# Designing a nanobody against a chorismate mutase

The target is a chorismate mutase from Anoxynatronum, possibly just one domain of the protein. The site spans a helical face and a nearby strand with its flanking loops. The binder is a nanobody of 123 residues.

Target sequence: MNLMSLRGAITVEEDQAEFIDMAMMELMNTLIQQNQLNEDQVVNLIVSATSDLVSRYPSVVVREQLGWNDTAILNVEEKVVIGQLPRCIRVLLTIQTPLTKSELVHVYLREAVKLRPDWQ

Starting nanobody: QVQLQESGGGLVQAGSSLRLACAATGSVSSIASNGWYRQAPGKQRGMVAIIFNNGQAFYADSVKGRFTISRDNAKNTVYLQMNSLKPEDTATYYCHARFFVYRGGDVFTRSYWGQGTQVTVSS

Here is the predicted structure of the unmutated complex.
């Protein structure tokens, strides 16, 4: 078993609770499916959002929809930088896994593909 | 490439039901989610329902309890069952799909839209 970091990001169409919930669920479902995650593998979850997303804590759906009631979760504000990708949710999961770094599948959805210009 | 084709729209009276279908053709093996959006004249396109490939579904508050999204994987078709229709549901309904794209061991998504189908609900 190895302690590893798993990353993901997604953008939100508008600052509304419903859109934030949908985007966060899409991101988390994709991370779970692509890495075959169970909650008991997750040490903690750090969630950032850009300052233009204020209608909802993205972590709400992690508790209410995924039912991850035992996971330590922290919501933070993403640092404001000129030219930053707007309306963006990012996650960092610390996990215990038999997977190697190269086997982990990081996830960049919707306009968050722009965070990986090296892959475009 | 993926192409999406909606069907099942029409003119109905308030209180009636309709079932929309969206058939996908092309490379559909890497689907992330399907959705239905709607746009009334002079309004922005809004989400109605989304279903993820694990079967989880989300609904706009205005349609909860009345609409149901479902997917038939064998037919590569997503459905929207619309019950208890109201004049406020009048709109062009668009099918939406997101597909996984894999690059360098990481995953991304790409979106596709249908051409739309009209639903008109009269009083």
């Amino acid at each position: 078993m190895n302690l590893m970091s798993l990353r993901g990001a997604i953008t939100v169409e508008e600052d509304q609770a419903e859109f934030i919930d949908m985007a966060m669920m899409e991101l988390m479902n994709t991370l779970i499916q692509q890495n075959q995650l169970n909650e008991d593998q997750v040490v903690n979850l750090i969630v950032s959002a850009t300052s233009d997303l204020v209608s909802r804590y993205p972590s709400v759906v992690v508790r209410e929809q995924l039912g991850w009631n035992d996971t330590a979760i922290l919501n933070v504000e993403e640092k404001v930088v000129i030219g930053q990708l707007p309306r963006c949710i990012r996650v960092l999961l610390t996990i215990q896994t038999p997977l190697t770094k190269s086997e982990l599948v990081h996830v960049y959805l919707r306009e968050a593909v722009k965070l990986r210009p090296d892959w475009q | 490439q993926v192409q999406l084709q909606e069907s099942g729209g029409g003119l109905v009276q308030a209180g009636s039901s309709l079932r929309l279908a969206c058939a996908a053709t092309g490379s559909v093996s890497s689907i992330a989610s399907n959705g239905w959006y709607r746009q009334a004249p002079g309004k922005q396109r809004g989400m109605v329902a989304i279903i993820f490939n694990n079967g989880q579904a989300f609904y706009a508050d205005s349609v909860k309890g009345r609409f149901t999204i479902s997917r038939d994987n064998a037919k590569n078709t997503v459905y929207l069952q619309m019950n208890s229709l109201k004049p406020e549901d009048t709109a062009t309904y668009y099918c939406h799909a997101r597909f996984f794209v894999y690059r360098g061991g990481d995953v991304f998504t790409r979106s596709y839209w249908g051409q739309g189908t009209q639903v008109t609900v009269s009083s």

Numbering is sequential along each chain, not by an antibody scheme. Every structure and binding effect here comes from computation rather than experiment. Each variant is compared with its parent, the best design so far.

## F to V at position 52

The binder's F52, in CDR2, rests against the target's M25 and E26. Can a smaller hydrophobic residue do its job? The variant is predicted to bind worse, and its placement is uncertain. Valine probably cannot cover as much helix as the ring does.

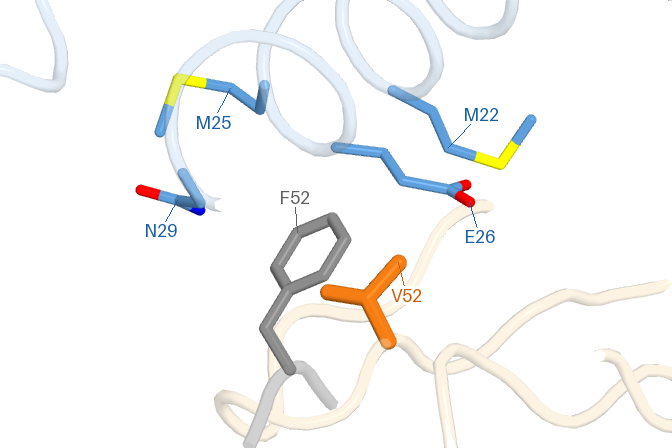
F to V at position 52 near the target's M22, M25, E26 and N29, with the old side chain gray, the new one orange and target residues blue. The close-ups each come from a single predicted structure, whose polar contacts are dashed; the text follows the consensus of the predictions, so the two can differ.

## Y to R at position 59

Y59 of CDR2 only grazes the target's E18. What happens with a positive charge here? The mutation is predicted to be neutral, and the parent stays. Arginine also just brushes E18, apparently too peripheral for a salt bridge.

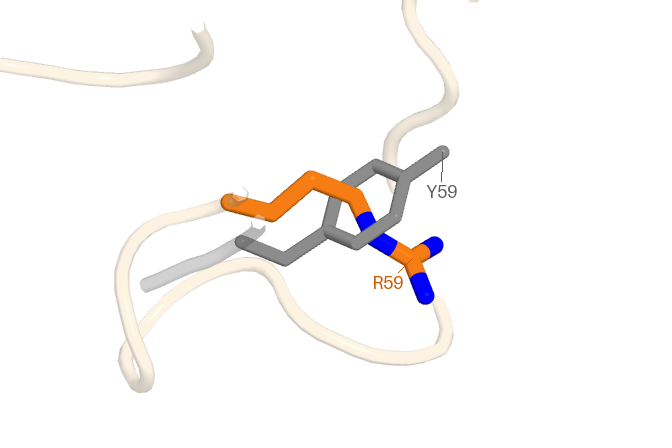
Y to R at position 59, with no target residue close enough to draw.

## I to R at position 50

I50 of CDR2 lies against the target's M22. How does arginine fare there? Predicted binding is far weaker, with no reliable pose. A long, charged side chain probably suits this nonpolar contact poorly.

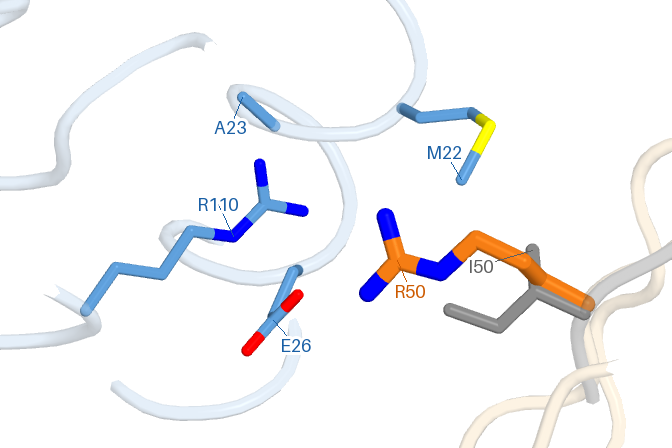
I to R at position 50, laid onto the parent's pose, with the target's M22, A23, E26 and R110.

## F to I at position 100

In CDR3, F100 leans on the target's T30. Does isoleucine serve as well? The change is predicted to be deleterious, and the binding mode becomes unclear. Isoleucine branches close to the backbone, which may be the wrong shape here.

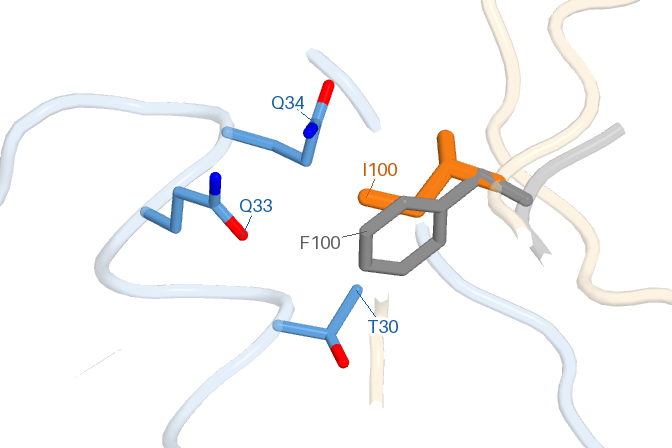
F to I at position 100, with the target's T30, Q33 and Q34.

## I to L at 50, F to R at 58, R to K at 98

The binder's I50 touches the target's M22, and F58 covers M22, M25 and Q65. Its R98 forms a salt bridge with the target's E26 while lying against R110. What comes of changing all three? The variant ranks far worse and has no dependable pose. Putting charge against the methionines is a plausible cause, but no mutation is isolated.

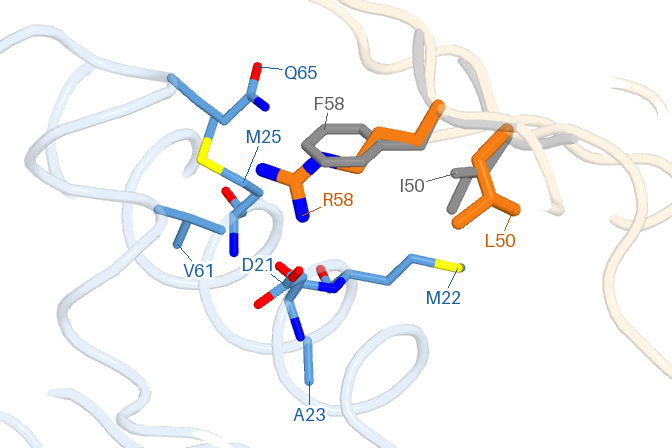
F to R at 58 and I to L at 50, laid onto the parent's pose, with the target's D21, M22, A23, M25, V61 and Q65.

## R to M at position 98

R98, in CDR3, lies near both the target's oppositely charged E26 and its like-charged R110. What if the charge goes but a long side chain remains? Predicted binding is weaker, and the pose is unresolved. The attraction to E26 may outweigh the repulsion.

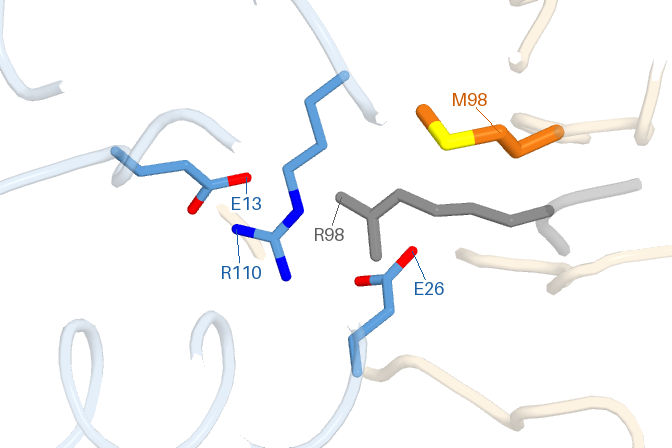
R to M at position 98, with the target's E13, E26 and R110.

## D to N at position 106

D106 of CDR3 touches the target's H106, hydrogen-bonds to its backbone and makes a salt bridge with R116. How much does its charge matter? The variant ranks about the same and is not kept. Asparagine trades those contacts for packing on the target's W119, so the salt bridge seems dispensable.

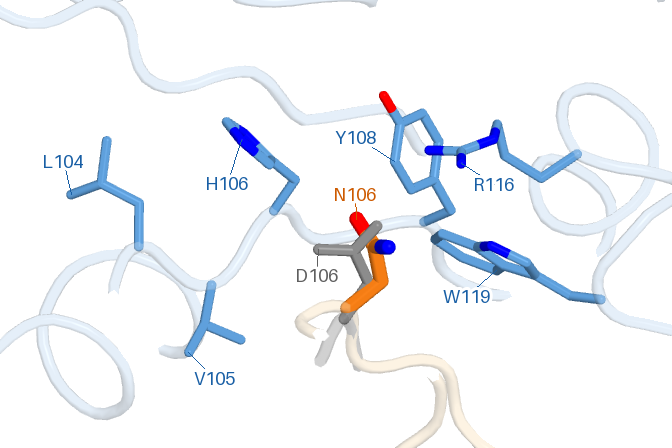
D to N at position 106, with the target's L104, V105, H106, Y108, R116 and W119.

## Y to V at 59, D to Y at 106, F to L at 108

The binder's Y59 skims the target's E18, and D106 engages H106 and R116. Its F108 nestles among the target's Y108, V113, R116 and W119. How does this combination compare? It is predicted to be neutral, so the parent remains.

The binder's L108 keeps the same neighbors, while V59 has no lasting contact. Its Y106 hydrogen-bonds to the target's R7 and R116 and spreads over H106, Y108 and W119. CDR2 loses some helix contacts, perhaps offsetting these gains.

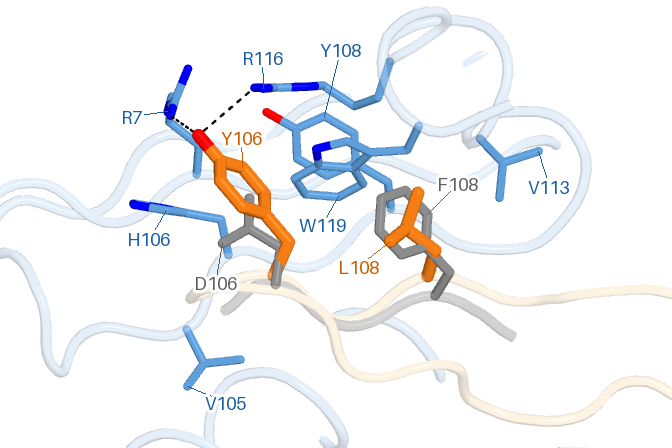
D to Y at 106 and F to L at 108, with the target's R7, V105, H106, Y108, V113, R116 and W119.

## R to V at position 98

Would a short, nonpolar residue suit the place R98 holds against the target's E26 and R110? This variant is predicted to bind worse and cannot be placed with confidence. Like methionine, valine cannot pair with E26, a likely shared weakness.

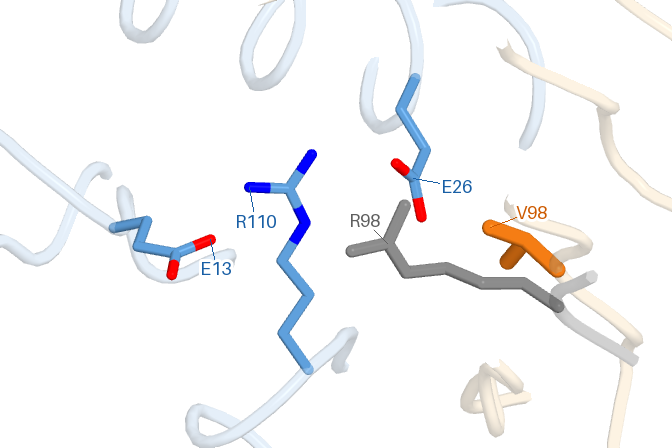
R to V at position 98, with the target's E13, E26 and R110.

## I to V at 50, N to A at 54, G to L at 105

The binder's I50 meets the target's M22, while N54 lightly touches N29 and G105 skirts L104 and V105. What do these three replacements bring? The variant ranks worse, with an uncertain pose. Reduced packing at 50 or lost glycine flexibility could contribute, but the effects cannot be separated.

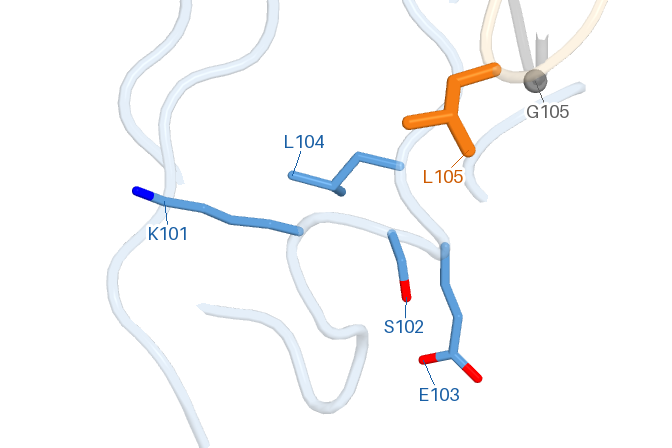
G to L at position 105, with the target's K101, S102, E103 and L104.

## V to A at position 107

The binder's V107 packs against the target's V105 and V107, and its backbone pairs with that of H106 and Y108. What does trimming the side chain do? The mutation is predicted to be beneficial, and this variant becomes the parent.

Alanine keeps the backbone pairing but loses the packing. Elsewhere, the binder's Y37 reaches the target's E13 and K64 reaches E18, while R98 loses its salt bridge. A smaller residue may let the nanobody settle differently, though the contacts do not establish why that helps.

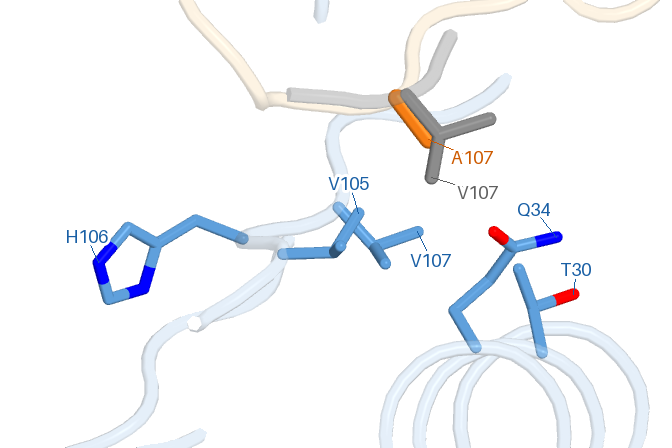
V to A at position 107, with the target's T30, Q34, V105, H106 and V107.

## F to L at 100, D to P at 106, T to S at 109

The binder's F100 touches the target's T30, D106 engages H106 and R116, and T109 hydrogen-bonds to the backbone of R110. How does CDR3 respond to these changes together? Predicted binding is far stronger, and all three are carried forward.

L100 reaches the target's T30 and Q34, and P106 lies against H106, Y108 and W119. S109 keeps the backbone bond and touches the target's L109. In CDR1, A32 and S33 now meet the target's E26. Proline may steady the loop, and leucine may fit where isoleucine does not, but the credit belongs to the set.

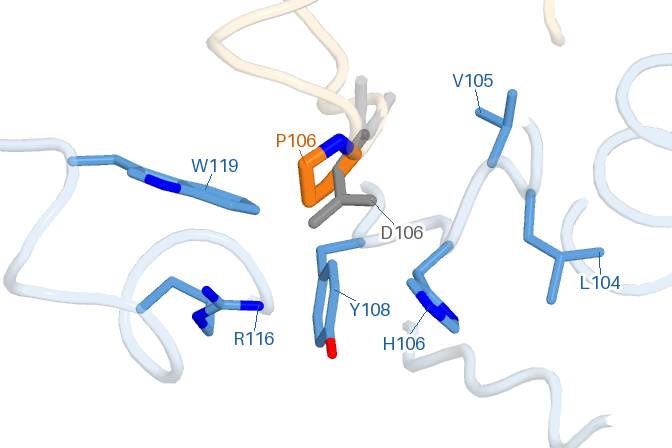
D to P at position 106, with the target's L104, V105, H106, Y108, R116 and W119.

## S to N at position 30

S30 of CDR1 makes only glancing contact with the target's Q34. What difference does asparagine make? The variant ranks far worse. N30 finds no steady partner, and the binder's A32 and S33 lose hold of the target's E26. The mutation may reshape CDR1 and disturb its neighbors.

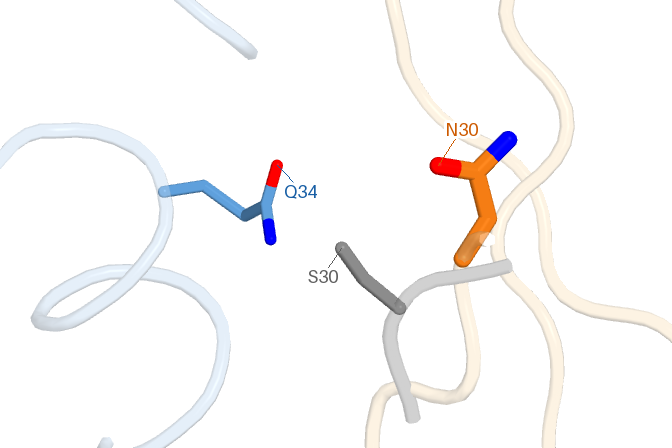
S to N at position 30, with the target's Q34.

## N to G at 54, Q to N at 56, Y to F at 102

In this parent, N54 hydrogen-bonds to the target's N29, Q56 contacts M25 and the backbone of Q65, and Y102 hydrogen-bonds to Q34. What follows when all three get smaller? The variant is predicted to bind better and becomes the new parent.

N56 takes over the bond to the target's N29, while G54 merely grazes Q33. F102 still packs against the target's Q34, which now bonds to the binder's N53. These polar partners may be better matched, although no single mutation can claim the gain.

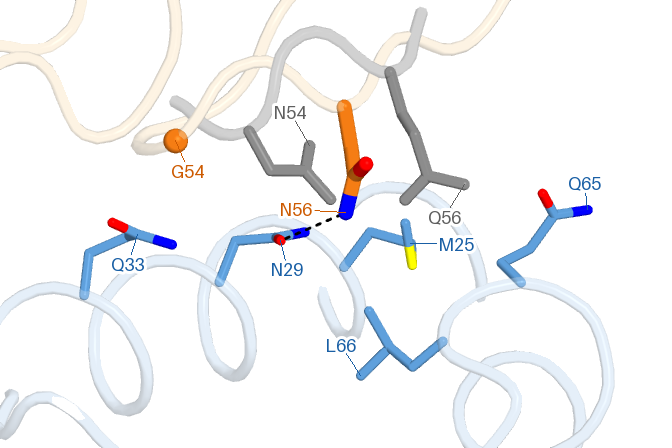
Q to N at 56 and N to G at 54, with the target's M25, N29, Q33, Q65 and L66.

## S to Q at 30, G to L at 54, N to M at 56

The binder's S30 and G54 brush the target's Q34 and Q33 respectively, and N56 bonds to N29. How do longer side chains fare? The set is predicted to be neutral and is not adopted.

Q30 bonds to the target's Q34, L54 covers N29, I32 and Q33, and M56 meets M25 and L66. The binder's N53 loses its bond to Q34, however, so the new contacts may simply replace others of similar worth.

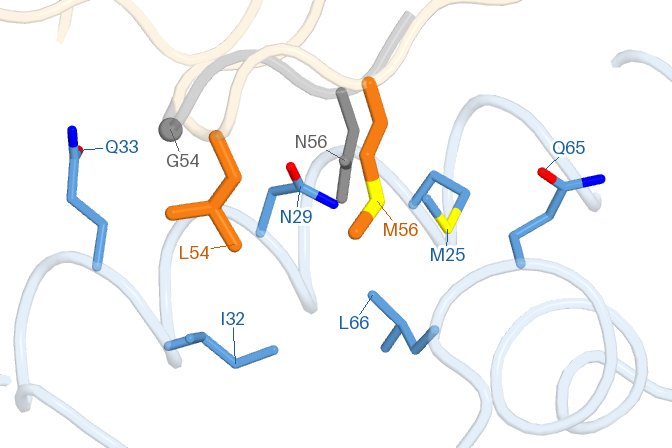
N to M at 56 and G to L at 54, with the target's M25, N29, I32, Q33, Q65 and L66.

## A to S at 32, F to Q at 52, R to E at 98

The binder's A32, F52 and R98 all meet the target's E26, with R98 again forming a salt bridge. A32 also touches the target's L109, F52 its M25 and N29, and R98 its R110. What happens with two polar substitutions and a charge reversal? The combination is predicted to be strongly deleterious.

S32 scarcely reaches the target's E26, Q52 bonds to the backbone of M22, and E98 puts negative charge beside E26. Repulsion and lost packing are both plausible, in line with the earlier single mutations at 52 and 98.

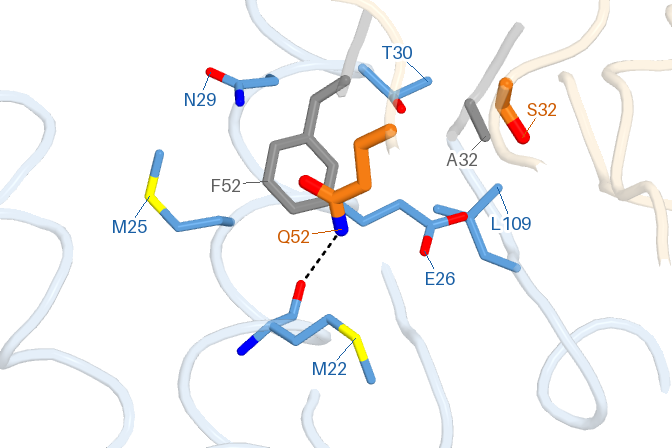
F to Q at 52 and A to S at 32, with the target's M22, M25, E26, N29, T30 and L109.

## N to L at 56, R to I at 103, P to W at 106

The binder's N56 bonds to the target's N29, R103 bonds to the backbone of W119, and P106 rests on Y108 and W119. What does more hydrophobic surface do here? Predicted binding is much weaker.

L56 touches the target's M25, I103 touches W119, and W106 spreads from R7 to W119. Both hydrogen bonds vanish, and the binder's A32 and S33 lose contacts with the target's E26. The added bulk may shift the nanobody, though the responsible mutation is unknown.

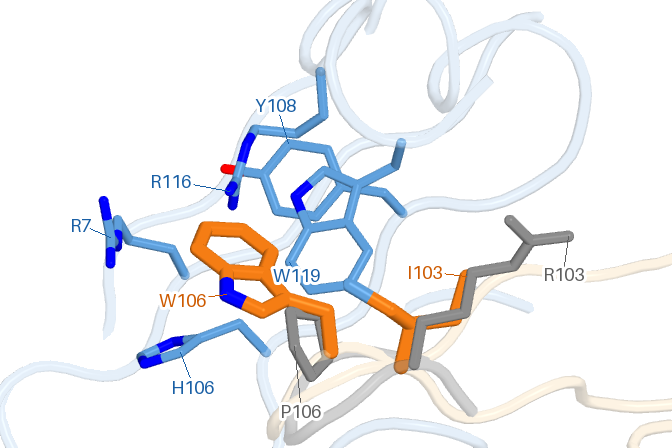
P to W at 106 and R to I at 103, with the target's R7, H106, Y108, R116 and W119.

## S to N at 33, G to Q at 54, G to F at 105

The binder's S33 hydrogen-bonds to the target's E26, while G54 lies at the edge of Q33 and G105 beside L104 and V105. How do larger residues compare? The variant ranks far worse and yields no trustworthy pose. Position 54 accepts leucine in an earlier combination, so suspicion leans toward 33 or 105, without proof.

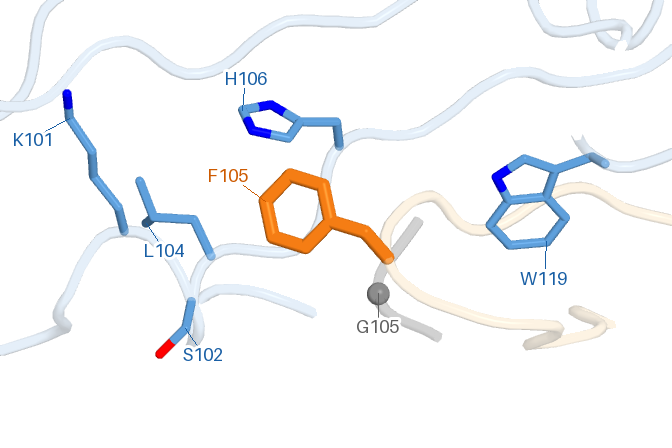
G to F at position 105, with the target's K101, S102, L104, H106 and W119.

## The final design

The best design carries N to G at 54, Q to N at 56, F to L at 100, Y to F at 102, D to P at 106, V to A at 107 and T to S at 109. It is predicted to bind far better than the start, with a confidently modelled interface.

Final nanobody: QVQLQESGGGLVQAGSSLRLACAATGSVSSIASNGWYRQAPGKQRGMVAIIFNGGNAFYADSVKGRFTISRDNAKNTVYLQMNSLKPEDTATYYCHARFLVFRGGPAFSRSYWGQGTQVTVSS

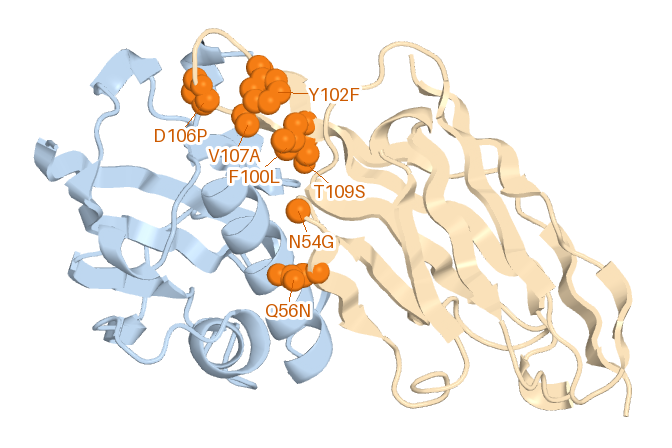
The final complex, with the target pale blue, the binder pale orange and side chains that differ from the start as orange spheres.

## What this target wants

On the helical face, the predictions favor aromatic binder residues at 52 and 58 over the target's M22 and M25. The target's E26 is best met by arginine at 98, with small residues at 32 and 33. Asparagines at 53 and 56 supply hydrogen bonds to the target's Q34 and N29, while leucine at 100 and phenylalanine at 102 pack around T30 and Q34.

Along the strand, the predictions favor backbone pairing through a small alanine at binder position 107. Phenylalanine at 108 fills the patch between the target's Y108, V113, R116 and W119, though leucine appears tolerated. Proline at 106 and serine at 109, supported only as part of a set, flank these residues, and arginine at 103 holds the backbone of the target's W119.

The predictions argue against arginine at binder position 50, losing the ring at 52 or the arginine at 98, isoleucine at 100 and asparagine at 30. Bulk at 105 is also suspect, though seen only in combinations. Extra contacts alone do not ensure stronger predicted binding, especially when they cost CDR1 its hold on the target's E26.